The target was MmpS5 from Mycobacteriaceae.

Target sequence: GPLGSDDPEPFDPKVVTYEIFGTPGAVVDINYLDLDARTQRVNDVTLPWSITLSTTAPSALAHIVAQGNADHIGCRIIVDGELRVESVSTGVNAQTYCIEKSA

Starting nanobody, numbered sequentially along the chain: QVQLVESGGGLVQAGGSLRLSCAASGFTFKLSDMYWYRQAPGKEREWVAAISLSLALIEYADSVKGRFTISRDNAKNTVYLQMNSLKPEDTAVYYCYVYKSGDYWGQGTQVTVSA

All structures and outcomes below are computational predictions, and none has been checked by experiment.

## Trial 1

The mutation S54→T altered a binder CDR2 serine that hydrogen-bonded to E86 on a target strand. The variant was a better predicted binder and became the current lead. Threonine kept the bond and also rested against E86, suggesting that its extra methyl group improved the fit. Nearby, binder E59 exchanged a hydrogen bond to target H72 for one to the backbone of target T23.

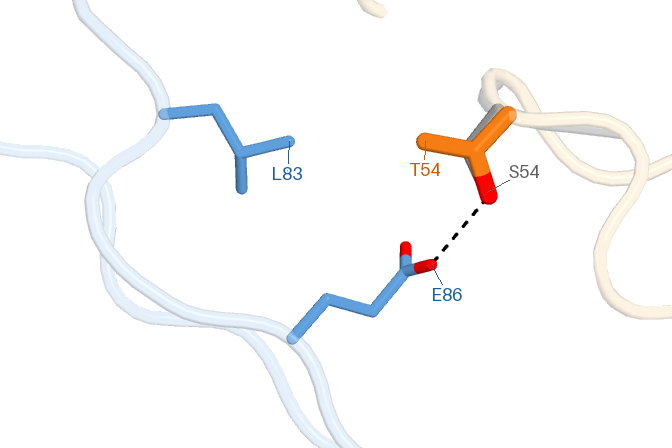
S54→T beside target L83 and E86, with the old side chain in gray, the new one in orange and target residues in blue. Only one of the repeated predictions is pictured each time, with dashes for its possible hydrogen bonds; only those that persist from model to model count as bonds in the text.

## Trial 2

K30→R, T54→S and A56→G were combined. In the binder, K30 of CDR1 had no persistent target contact, T54 engaged target E86, and A56 of CDR2 grazed target E86 and V88. Predicted affinity fell sharply. R30 only brushed target G81, S54 kept just the hydrogen bond, G56 lost touch with the target, and binder E59 let go of target T23. Reversing the threonine gain probably contributed, and glycine may have loosened the loop.

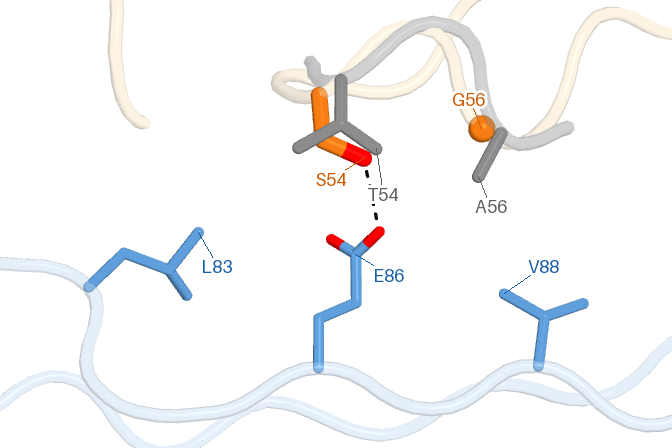
T54→S and A56→G near target L83, E86 and V88.

## Trial 3

A56→F placed an aromatic ring where the binder's alanine lightly met target E86 and V88. It was predicted to be highly damaging, and the complex could not be modelled reliably. A broad, rigid ring may fit poorly against this strand.

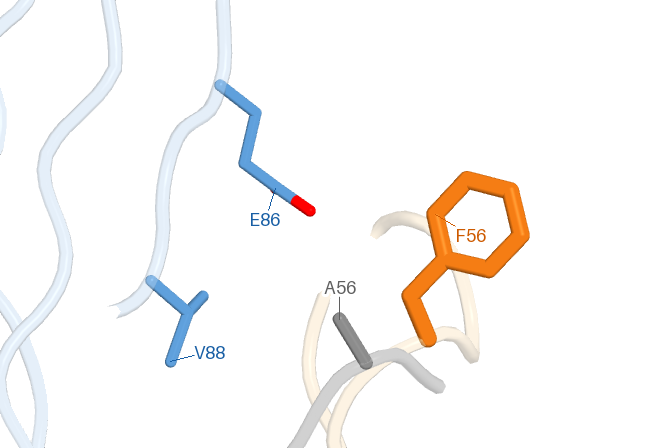
A56→F with target E86 and V88.

## Trial 4

Y35→V, L53→E and T54→Y changed three contacting binder residues: Y35 of CDR1 lay against target P24, L53 of CDR2 against target R76, and T54 bonded to target E86. The variant was a much poorer predicted binder, with no dependable binding geometry. Although glutamate could in principle pair with R76, the combination removed a ring and a leucine from the interface and added bulk beside E86. Any of these could have been responsible.

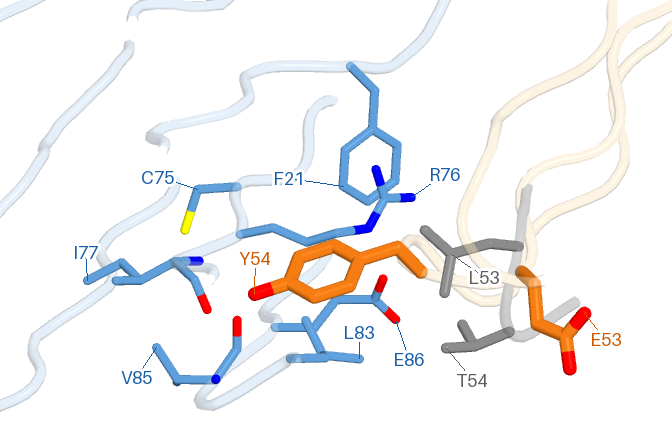
T54→Y and L53→E superimposed on the lead's pose, near target F21, R76, L83 and E86.

## Trial 5

Y97→M replaced a binder CDR3 tyrosine that made marginal contact with P48 in a target loop. Predicted affinity rose, and this variant, carrying T54 and M97, became the current lead. Methionine made no lasting target contact, but binder Y35 now reached P48. The benefit may therefore have been indirect, with the slimmer side chain letting a neighbouring ring settle against the proline.

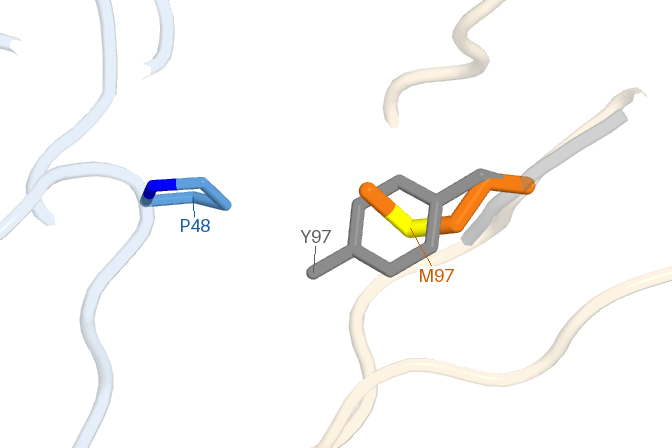
Y97→M next to target P48.

## Trial 6

Y99→M exchanged the binder CDR3 ring that lay across target P48, W49 and S50 for a flexible chain. The mutation was predicted to be strongly damaging. Methionine touched the same residues, and the backbone of binder K100 even gained a hydrogen bond to S50, so the contacts alone did not explain the loss. Tyrosine's flat, rigid face may match this surface more closely.

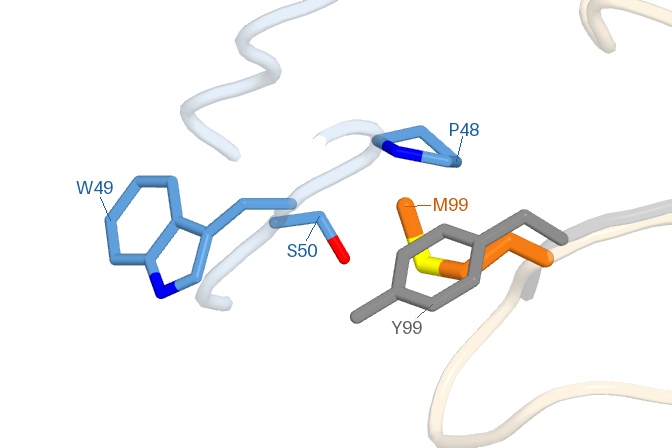
Y99→M with target P48, W49 and S50.

## Trial 7

L31→R, L57→H and S101→Y spanned all three binder CDRs. L31 skimmed target G81, L57 nestled against target F21, G22 and H72, and S101 lightly touched target S50. Predicted affinity dropped steeply, and no reliable docking emerged. A more polar residue at 57 might have weakened a hydrophobic contact, but the larger side chains at the two edge positions were also plausible causes.

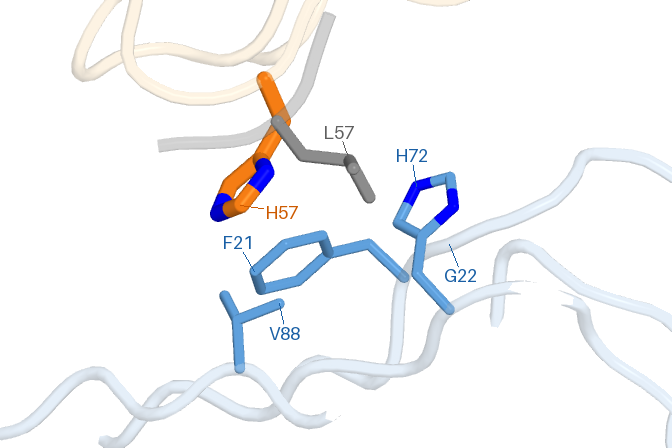
L57→H among target F21, G22, H72 and V88.

## Trial 8

Y35→F removed the hydroxyl from the binder ring contacting target P24 and P48. The result was a far poorer predicted binder. Phenylalanine retained P24 but lost P48, and the easing of a like-charge approach between binder E59 and target D71 did not compensate. The hydroxyl may extend or orient the ring so that it meets both prolines.

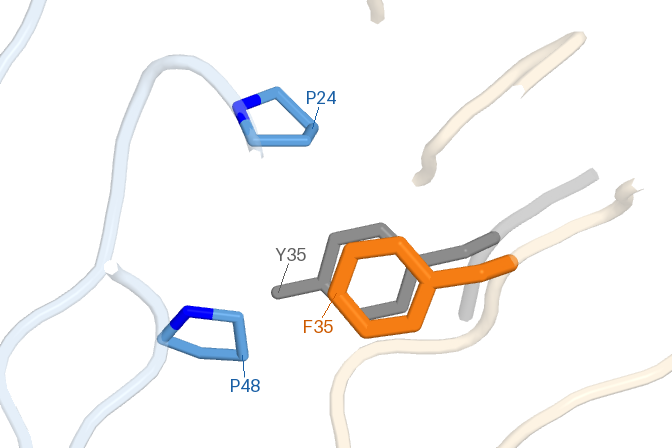
Y35→F with target P24 and P48.

## Trial 9

D33→G, S52→P and L57→S were introduced together. Binder D33 of CDR1 formed a salt bridge with target R76, S52 of CDR2 leaned on target F21, and L57 covered target F21, G22 and H72. The set was predicted to be severely damaging and left the binding orientation uncertain. Loss of the charge pair, loss of leucine's hydrophobic surface and a proline constraint on the loop were all possible reasons.

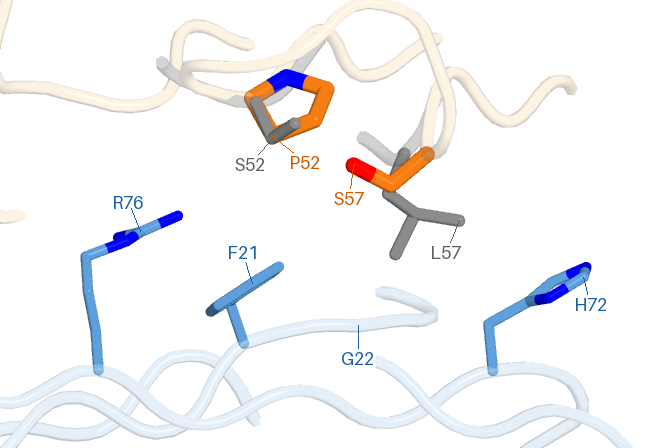
L57→S and S52→P superimposed on the lead's pose, near target F21, G22, H72 and R76.

## Trial 10

L31→F enlarged a binder CDR1 residue that had only glancing contact with G81 in a target loop. Predicted affinity fell substantially. Phenylalanine made the same faint contact, leaving the decline unexplained by the interface contacts.

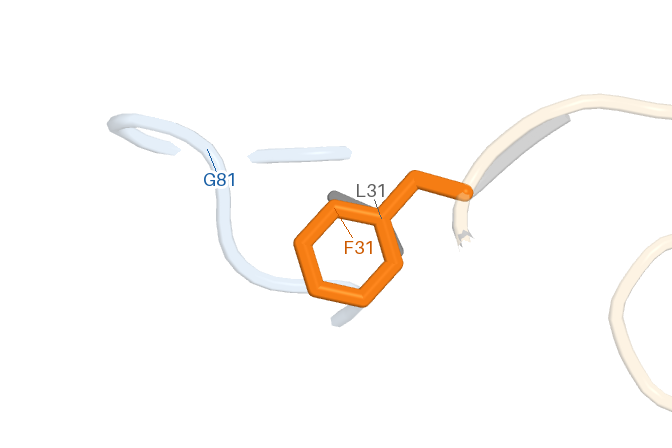
L31→F beside target G81.

## Trial 11

A56→I, L57→H and Y99→W were tested as a group. Binder A56 grazed target E86 and V88, L57 sat against target F21, G22 and H72, and Y99 spanned target P48, W49 and S50. This was a much poorer predicted binder. Isoleucine made fuller contact with E86 and V88, and histidine kept leucine's partners. Tryptophan retained P48 and hydrogen-bonded to S50 but lost W49. The altered ring at 99 or the added polarity at 57 may have outweighed any gain at 56.

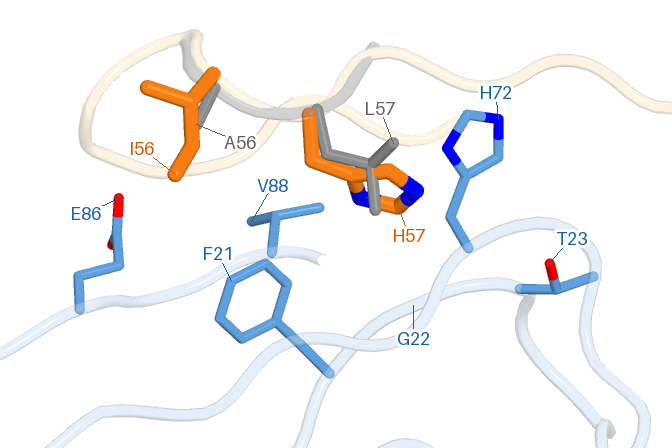
L57→H and A56→I near target F21, H72, E86 and V88.

## Trial 12

Y99→R put a positive charge in place of the binder ring covering target P48, W49 and S50. The mutation was predicted to be very damaging. Arginine touched P48 and hydrogen-bonded to its backbone, but left W49 and S50. One polar bond was apparently a poor substitute for broad aromatic contact.

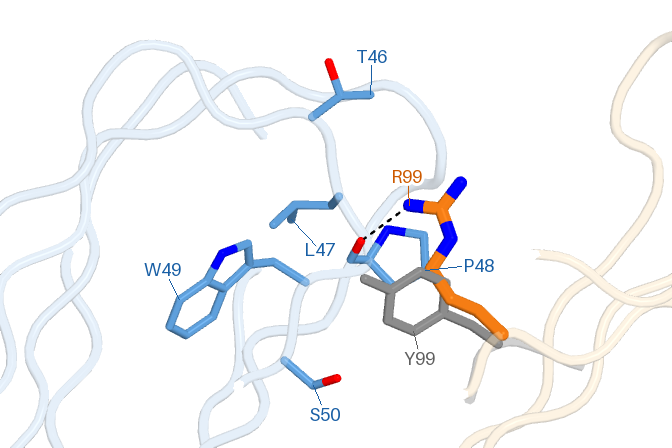
Y99→R alongside target P48, W49 and S50.

## Trial 13

L53→V shortened the binder CDR2 side chain lying against target R76. Predicted affinity fell, though less than with the other losing variants so far. Valine still contacted R76, and binder D33 gained contact with target F21. Leucine's longer reach may cover the hydrocarbon portion of the arginine better.

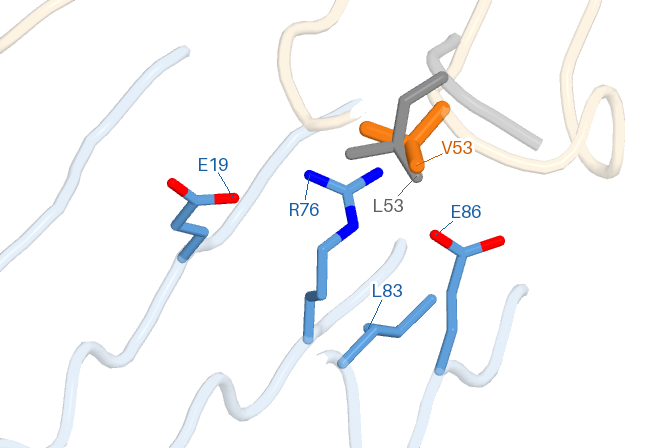
L53→V with target E19, R76, L83 and E86.

## Trial 14

Y99→V introduced a small, branched residue where the binder's tyrosine met target P48, W49 and S50. The variant was a far poorer predicted binder. Only the P48 contact remained, suggesting that valine was too short to span the patch.

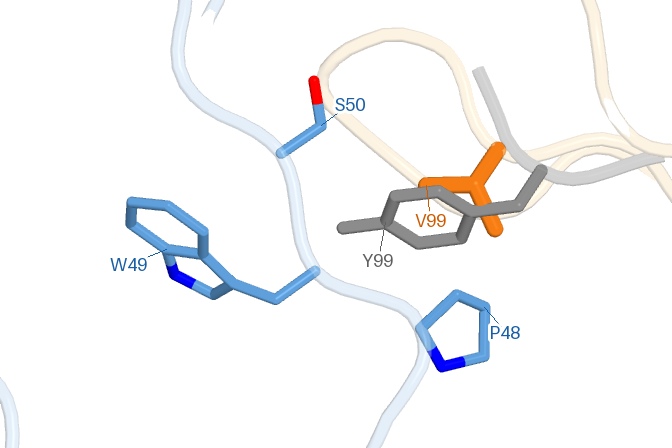
Y99→V near target P48, W49 and S50.

## Trial 15

A56→K, E59→P and S101→A were combined. Binder A56 brushed target E86 and V88, and S101 brushed target S50. Binder E59, in CDR2, hydrogen-bonded to the side chain and backbone of target T23 and touched target H72, but lay close to the similarly charged target D71. The combination was predicted to be advantageous and became the current lead, retaining T54 and M97.

K56 rested against V88, P59 kept the H72 contact, and A101 remained peripheral. Binder framework residue W47 gained target T23, while binder L57 gave up target G22 and reached target I73 and V88. Relief of charge repulsion and closer nonpolar packing may have outweighed the lost hydrogen bonds, although no single mutation could be credited.

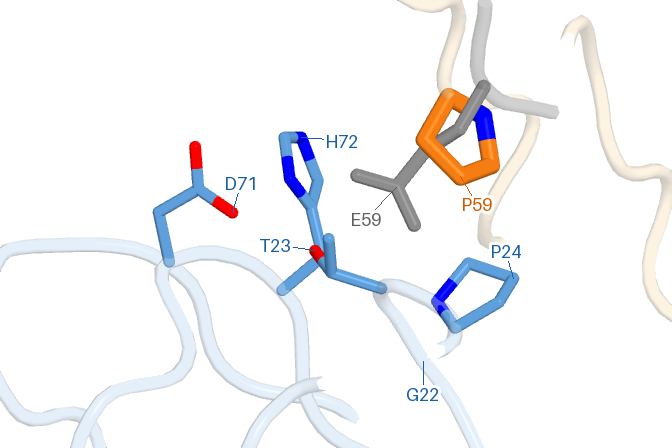
E59→P with target G22, T23, P24, D71 and H72.

## Trial 16

L31→N, P59→Q and Y99→L replaced binder residues that, respectively, skimmed target G81, contacted target H72 and covered target P48, W49 and S50. Predicted affinity fell sharply. N31 had no stable contact and L99 lost S50. Q59 kept H72 and hydrogen-bonded to target T23 and the backbone of target G22. Binder K56 traded target V88 for a salt bridge with target E86, and binder L57 regained G22, while binder W47 and S52 lost target T23 and F21, respectively. The new polar bonds did not rescue the design, and the earlier single mutations made loss of Y99 a likely contributor.

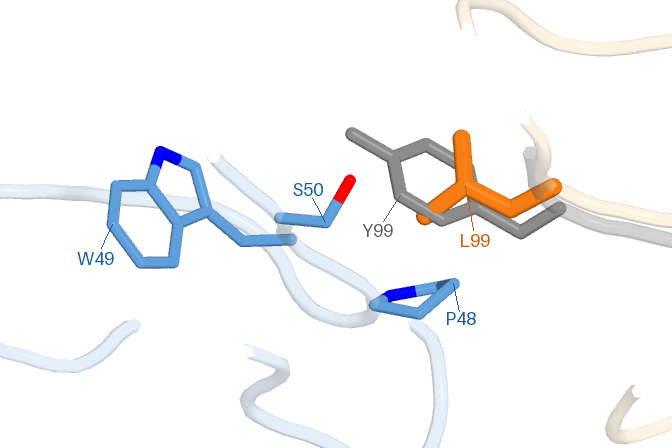
Y99→L beside target P48, W49 and S50.

## Final design and target preferences

The best design came from trial 15 and carried S54→T, A56→K, E59→P, Y97→M and S101→A. It was a far better predicted binder than the starting nanobody, and its interface was modelled with confidence.

Final sequence: QVQLVESGGGLVQAGGSLRLSCAASGFTFKLSDMYWYRQAPGKEREWVAAISLTLKLIPYADSVKGRFTISRDNAKNTVYLQMNSLKPEDTAVYYCMVYKAGDYWGQGTQVTVSA

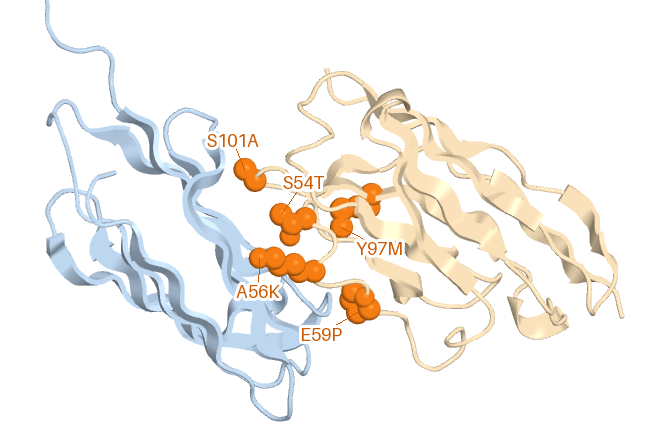
The whole final complex, with the target in pale blue, the binder in pale orange and side chains that differ from the start as orange spheres.

The predictions favored tyrosine at two binder positions: Y99 across target P48, W49 and S50, and Y35 against target P24 and P48. Methionine, arginine and valine at 99, and phenylalanine at 35, each lowered predicted affinity greatly on their own. Methionine was preferred to tyrosine at binder position 97, perhaps to leave room for Y35.

Along the target strands, the predictions favored a small hydrogen-bonding threonine at binder position 54 for target E86, and leucine over valine at 53 for target R76. The best design also kept binder D33 paired with R76, binder S52 against target F21, hydrophobic binder L57 against target F21, H72, I73 and V88, and binder W47 against target T23 and P24. It added a flexible lysine at 56 beside target V88 and an uncharged proline at 59 near target H72 and D71. None of these latter residues was changed alone to or from its final identity, so their individual importance was less certain.

The predictions argued against phenylalanine at binder position 31 or 56, against replacing either interface tyrosine, and against giving up well-fitted aromatic contact for an extra hydrogen bond.